Side-chain edits in a minibinder against a Bacillaceae DNA repair methyltransferase

A methionine on a helix rich in glutamates marked the site, offering a nonpolar surface amid negative charge. The target was methylated-DNA--protein-cysteine methyltransferase from Bacillaceae, and the binder was a helical minibinder of 64 residues. Every structure and outcome here was computed, and none was measured.

Target sequence: MRFGRGELDMEKHVVYYESPIGWLQIIGTNEGIERIDVVERGRDQNEKVAEPLMQSLEELEQYFQKKRTSFSMPLKLVGTPFQLRVWEALQTIPYGQTVSYADIAKQIGQPKAVRAVGNAVGNNPITIVVPCHRVVRTGGGLGGYAWGTERKKWLLTHETR

Starting binder: SLTAKERRRRFIREAIVELAQLPREERRAELRRRMKRFREENRGLLSPEDFDIASRVISRVLDI

Predicted structure:
């Protein structure tokens, strides 16, 4: 059986957005956002942008303007079953709050897997929207962040003020 | 008929592609002209926040 989809629906689309923490590269399809990375430089937009990417631009602008505390853009997360459980748990952490890596391990039913949780948190494909910056060390240490601890501090401070 | 969000997104989408084709120094002035027309054409249909979001998003994407 052949499924009819337009090429635009199956193609990955990219848009660049200059944020307070640097340029964000946003990648997705008509099905949802697949990746948000911090990159060194943006690029000019020469092609049409899929609807989920348009939504991401508007929601990120609202987030950085403190007019939005949660995201509703559709996401397309791809990873191992363990990674998916961790990333889904991250999405439950409310704006302005933090939890520990051990808290996430307990939440996914694998309380002994704290180091593996840390690895999955660090491999988060969709920064900010899947809020890996909200996971910190027990005892108050910040922990790592794929895009640097200064950016993590900025995001946490942004959400508390 | 289009919703407020659909009108805003259509405008943003067209603007970022078309303004990227201009020399960087011309983009801000052209954005101002497009925003003026967009406000005039959508008076009563879109809120001040809709216009602000559109202008800011386009500026962030095009670095202007």
């Amino acid at each position: 059986m052949r499924f009819g989809r337009g090429e635009l629906d199956m193609e990955k689309h990219v848009v660049y957005y200059e944020s307070p923490i640097g340029w964000l590269q946003i990648i997705g399809t008509n099905e949802g956002i697949e990746r948000i990375d911090v990159v060194e430089r943006g690029r000019d937009q020469n092609e049409k942008v899929a609807e989920p990417l348009m939504q991401s631009l508007e929601e990120l602008e609202q987030y950085f303007q403190k007019k939005r505390t949660s995201f509703s853009m559709p996401l397309k997360l791809v990873g191992t079953p363990f990674q998916l459980r961790v990333w889904e748990a991250l999405q439950t952490i409310p704006y302005g709050q933090t939890v520990s890596y051990a808290d996430i391990a307990k939440q996914i039913g694998q309380p002994k897997a704290v180091r593996a949780v840390g690895n999955a948190v660090g491999n988060n494909p969709i920064t900010i929207v899947v809020p890996c910056h909200r996971v910190v060390r027990t005892g108050g240490g910040l922990g790592g962040y794929a895009w640097g601890t200064e950016r993590k501090k900025w995001l946490l401070t942004h959400e508390t003020r | 008929s289009l919703t407020a969000k659909e009108r805003r997104r259509r405008f943003i989408r067209e603007a970022i592609v078309e303004l990227a084709q201009l020399p960087r120094e011309e983009r801000r002035a052209e954005l101002r002209r497009r925003m003026k027309r967009f406000r005039e054409e959508n008076r009563g249909l879109l809120s001040p926040e809709d216009f602000d979001i559109a202008s800011r998003v386009i500026s962030r994407v095009l670095d202007i």

Binder helix 1 lay against target Met54, Glu51 and Glu58, while helix 3 reached target Leu57, Glu61 and a neighboring strand. Each candidate carried one edit and was compared with the baseline, meaning the best design up to that point.

1. Val61Glu in the binder was predicted to be strongly unfavorable. The valine, on helix 3, had rested against target Val15 and Leu57, and with glutamate the binder could not be placed reliably. The likely cost was putting a charge against these nonpolar side chains. The starting design remained the baseline.

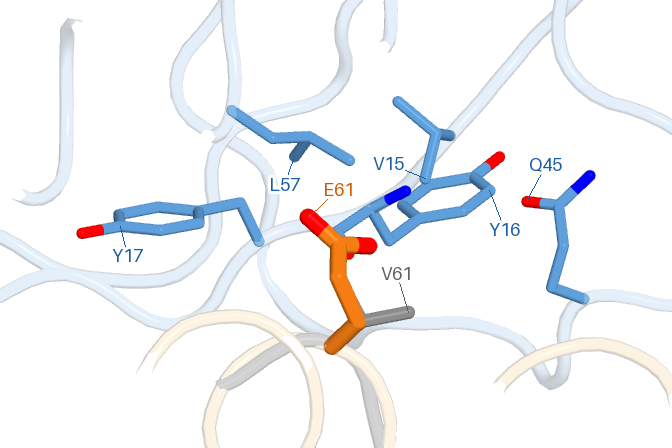
Val61Glu laid onto the earlier pose, with the old side chain in gray, the new one in orange, and target residues including Val15 and Leu57 in blue. In every panel, a dashed line is a polar contact in that particular model; the text goes by what most predictions agree on, which may be fewer bonds.

2. Once Arg13Phe was introduced, the design became a much weaker binder in the prediction. On helix 1, the arginine had touched target Met54, formed a salt bridge with Glu51 and hydrogen-bonded to the Val49 backbone. Phenylalanine lay against target Lys48, Val49 and Met54 but could make neither polar contact. Packing alone seemed insufficient, and arginine stayed.

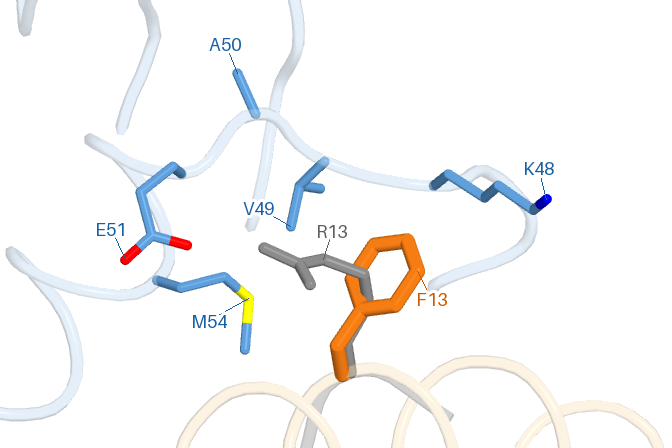
Arg13Phe with target Lys48, Val49, Glu51 and Met54.

3. Arg60Phe, assessed against the target, gave a large loss in predicted affinity. This helix 3 arginine had packed against target Tyr17 and paired with Glu61, while its backbone hydrogen-bonded to that of Glu18. The candidate had no dependable binding arrangement, perhaps because a phenyl ring could not link the target's strand and helix as arginine had. The edit was dropped.

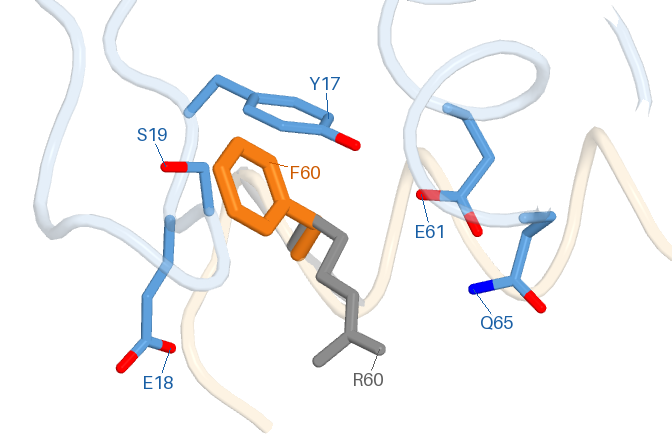
Arg60Phe laid onto the earlier pose, with target Tyr17, Glu18 and Glu61.

4. Val61Ile was computed to be strongly unfavorable and was not kept. Isoleucine is nonpolar like valine and only one methylene larger, yet the binder's placement became uncertain. This suggested that the space beside target Val15 and Leu57 was selective for size and shape.

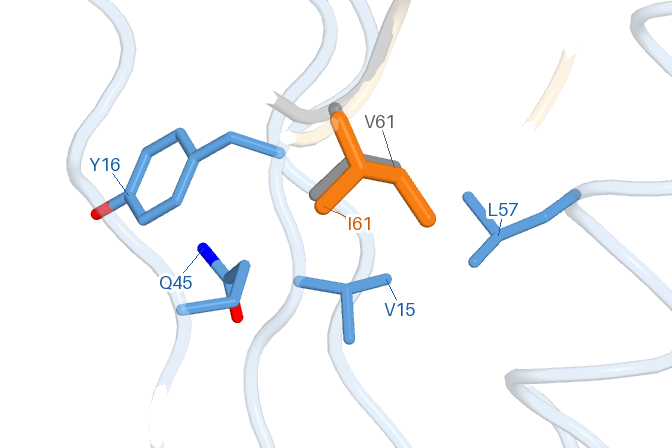
Val61Ile with target Val15, Tyr16, Gln45 and Leu57.

5. With Met35Ile, the design was predicted to bind far more weakly, so methionine stayed. Neither residue at this helix 2 position made a consistent contact with the target, leaving the result unexplained by the interface. A beta-branched side chain might have disturbed the binder's own helix or core.

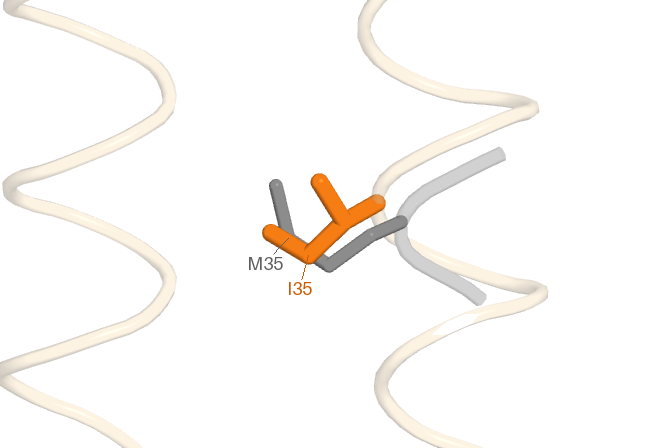
Met35Ile, with no target residue near enough to be drawn.

6. Ile12Glu showed a large loss in modelled affinity and was set aside. The isoleucine on helix 1 had leaned on target Met54 and Glu58, whereas the candidate yielded no trustworthy complex. Glutamate probably made a poor partner for the methionine and repelled the target's carboxylate.

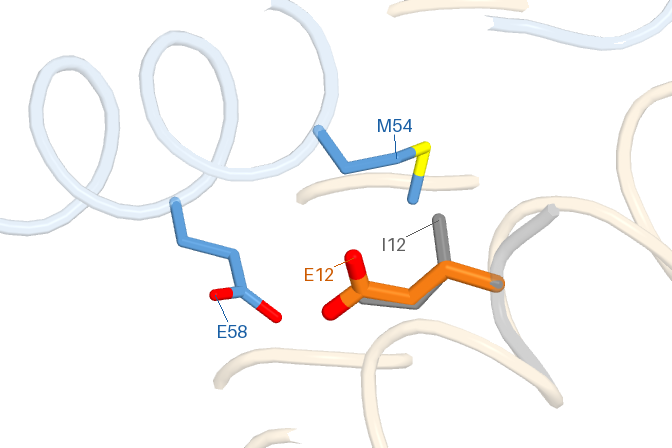
Ile12Glu laid onto the earlier pose, with target Met54 and Glu58.

7. Val61Tyr came out strongly unfavorable in the prediction. Valine's fit against target Val15 and Leu57 again gave way to an uncertain placement, plausibly because the ring was too bulky. Charged, slightly larger and aromatic replacements had all fared badly here, and the starting design was still the baseline.

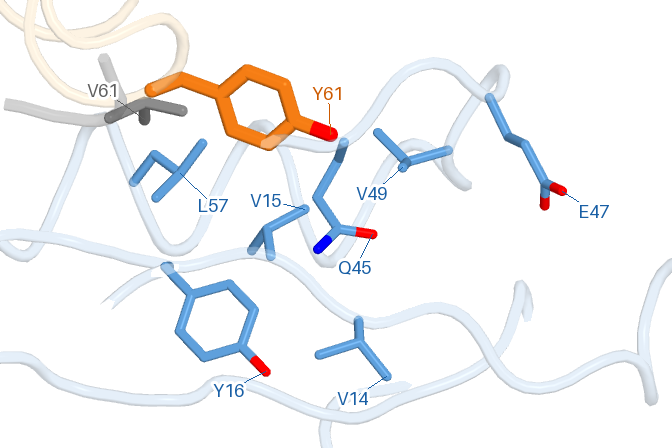
Val61Tyr with target residues including Val15, Tyr16, Val49 and Leu57.

8. Once Ile53Leu was introduced, the design became a much tighter binder in the prediction. Isoleucine on helix 3 had contacted target Glu58 and Gln62. Leucine kept both and reached target Glu61, while binder Val57 gained contact with target Glu58. Leucine branches farther from the backbone, which may have suited both the binder's helix and the nonpolar stems of these polar target side chains. This candidate became the baseline.

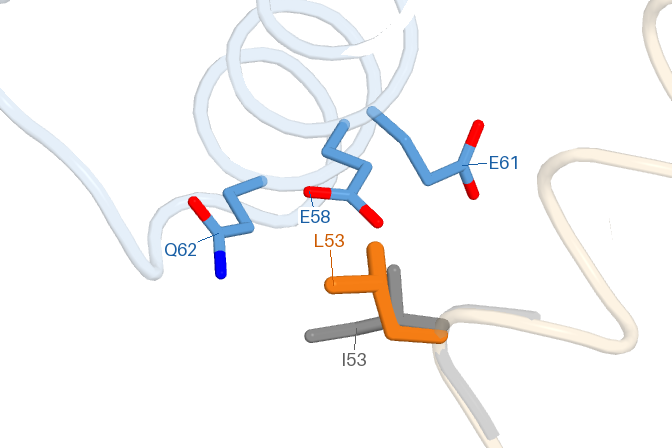
Ile53Leu with target Glu58, Glu61 and Gln62.

9. Asp63Gly, assessed against the target, gave a gain in predicted affinity. In the binder's terminal loop, aspartate had touched target Trp23 but held its charge close to Glu18. Glycine only grazed those residues, and binder Asp52 gained a hydrogen bond to target Gln65. Relief of charge repulsion probably outweighed the lost packing, though backbone flexibility may also have helped. The edit joined Ile53Leu in the baseline.

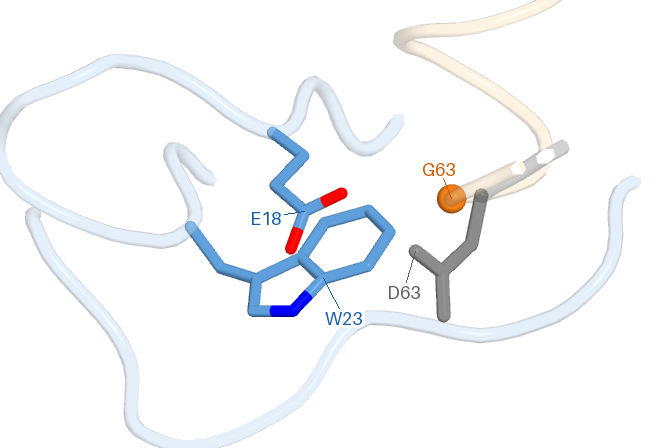
Asp63Gly with target Glu18 and Trp23.

10. Glu49Asp had essentially no predicted effect. The binder's glutamate on helix 3 had lacked a regular partner on the target. Aspartate formed a salt bridge with target Lys67, as did binder Asp52 in this candidate. Exposed ion pairs compete with water, which may explain why they added so little. The baseline was unchanged.

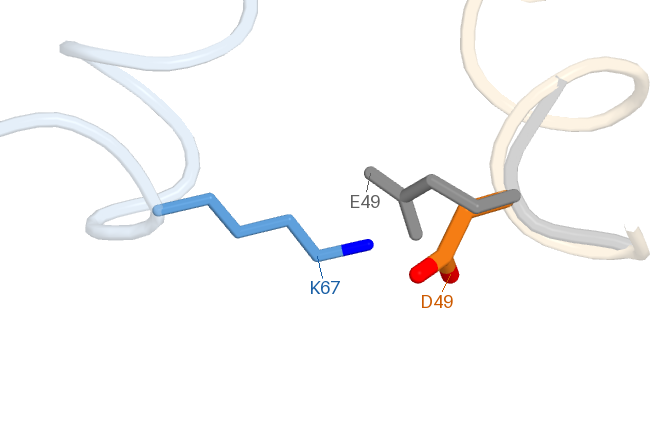
Glu49Asp with target Lys67.

11. With Arg60Tyr, the design was expected to bind far more weakly. Tyrosine kept the contact with target Tyr17, but a hydrogen bond replaced the salt bridge to Glu61, and the backbone bond to Glu18 disappeared. The binder shifted, so that its Arg9 and Ile12 left target Met54 and its Arg13 left target Lys48. An edit on helix 3 thus appeared to loosen helix 1 as well, and it was rejected.

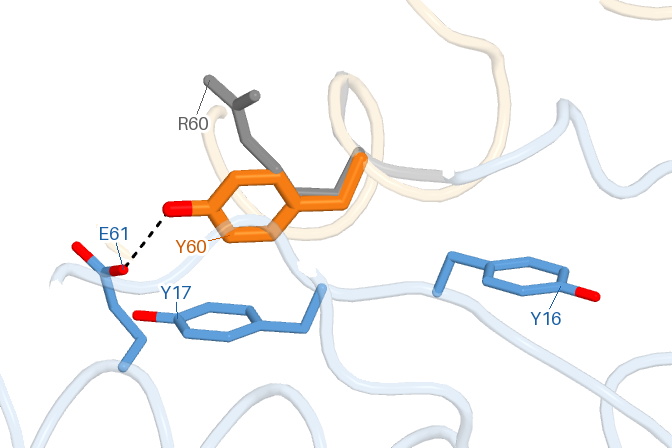
Arg60Tyr, with the old binder laid onto the new pose beside target Tyr16, Tyr17 and Glu61.

12. Val17His left computed affinity about the same. The helix 1 valine had only brushed target Gln45, Glu47 and Lys48. Histidine settled against Lys48, and binder Ile16 gained contact with target Val49. Extra packing along this target loop seemed to be worth little, and the edit was not carried forward.

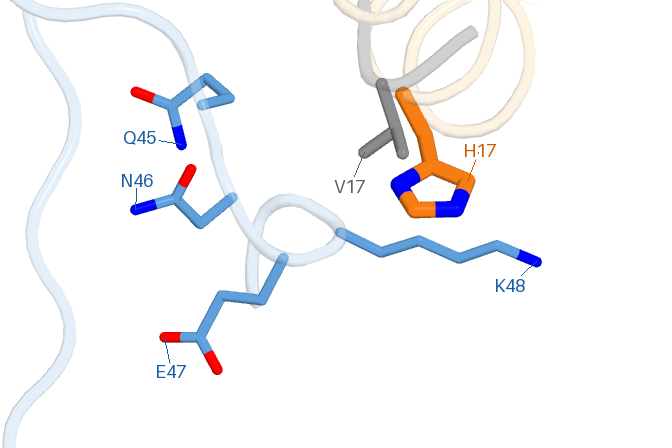
Val17His with target Gln45, Asn46, Glu47 and Lys48.

13. Arg60Ile was predicted to be strongly unfavorable. Isoleucine touched target Tyr17 and Leu57 and made a backbone hydrogen bond to Gln45, but the links to Glu18 and Glu61 were gone. As the binder moved, its Arg24 and Arg27 paired with target Glu47, and its Val61 met target Val49. Meanwhile, binder Arg9 lost its salt bridge to target Glu51, and binder Arg13 lost target Lys48 and the Val49 backbone. The new contacts apparently could not replace the arrangement that arginine had supported, so the baseline stood.

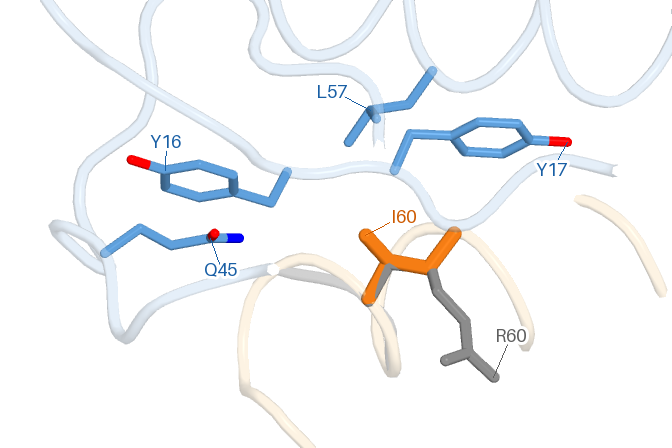
Arg60Ile, with the old binder laid onto the new pose beside target Tyr17, Gln45 and Leu57.

14. Once Arg13Gln was introduced, predicted binding was neither appreciably tighter nor weaker. Glutamine gave up the salt bridge to target Glu51 but kept the contacts with Lys48 and Met54 and the hydrogen bond to the backbone of Val49, against which it also packed. Set beside phenylalanine, this suggested that the hydrogen bond mattered more than the charge, although a salt bridge gained between binder Asp52 and target Lys67 could have compensated. Arginine was retained.

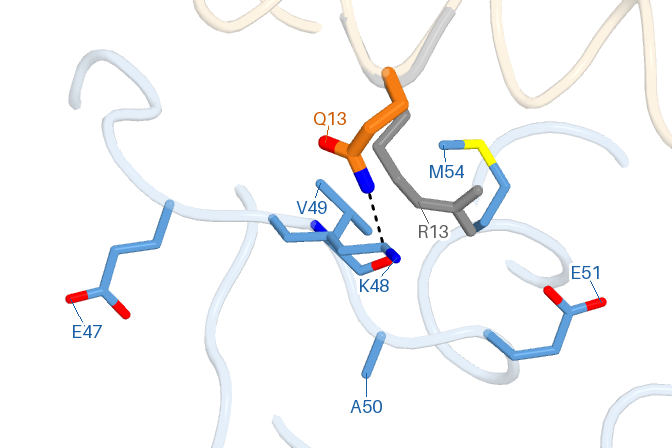
Arg13Gln with target Lys48, Val49, Glu51 and Met54.

15. Leu2Met produced no real change in modelled affinity and was not adopted. Neither side chain, in the binder's opening loop, engaged the target consistently, so this exchange of similar nonpolar residues probably had little to act on.

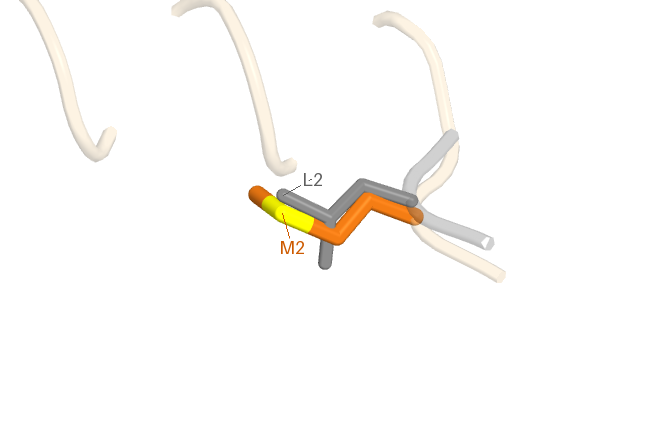
Leu2Met, with no target residue within drawing distance.

16. Arg27Tyr was computed to be roughly neutral. The helix 2 arginine had formed a salt bridge with target Asp44. Tyrosine scarcely reached that residue, and binder Ala20 lost its contact with it too. This part of the interface appeared to contribute little, and the baseline was kept.

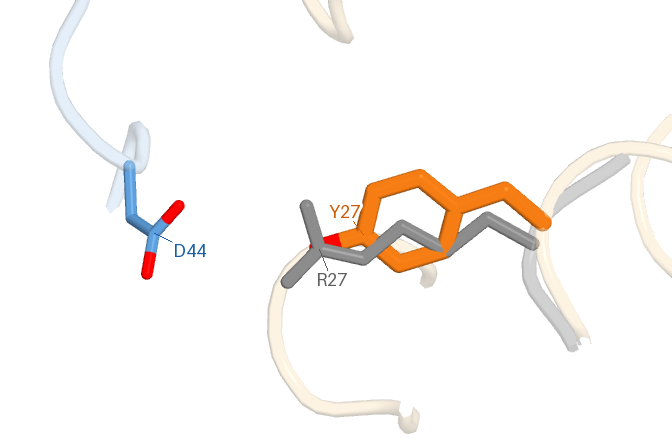
Arg27Tyr with target Asp44.

The best design overall was candidate 9, carrying Ile53Leu and Asp63Gly. It ranked far above the start, and its interface was predicted with confidence.

Final binder: SLTAKERRRRFIREAIVELAQLPREERRAELRRRMKRFREENRGLLSPEDFDLASRVISRVLGI

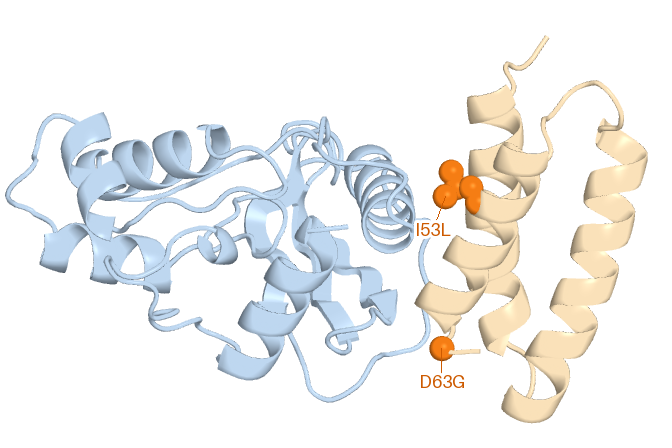
The final complex, with the target in pale blue, the binder in pale orange and the side chains that differ from the start as orange spheres.

The predictions favored closely fitted nonpolar side chains at the center of the interface: binder Leu53 against target Glu58, Glu61 and Gln62, binder Val61 against target Val15 and Leu57, and binder Ile12 on target Met54. They also favored arginine at binder position 60, spanning target Tyr17 and Glu61, and a hydrogen-bond donor such as arginine or glutamine at position 13, facing the target Val49 backbone. Binder Arg8, Arg9, Arg56 and Val57 also met the acidic helix, but their importance went untested.

The predictions disfavored acidic residues at binder positions 12, 61 and 63, larger replacements for Val61, aromatic or branched replacements for Arg60, phenylalanine at 13 and isoleucine at 35. Adding salt bridges to target Lys67 or losing the one to Asp44 mattered little, so the modelled preference was for precise central packing and well-placed polar contacts, with negative charge kept away from the target's glutamates.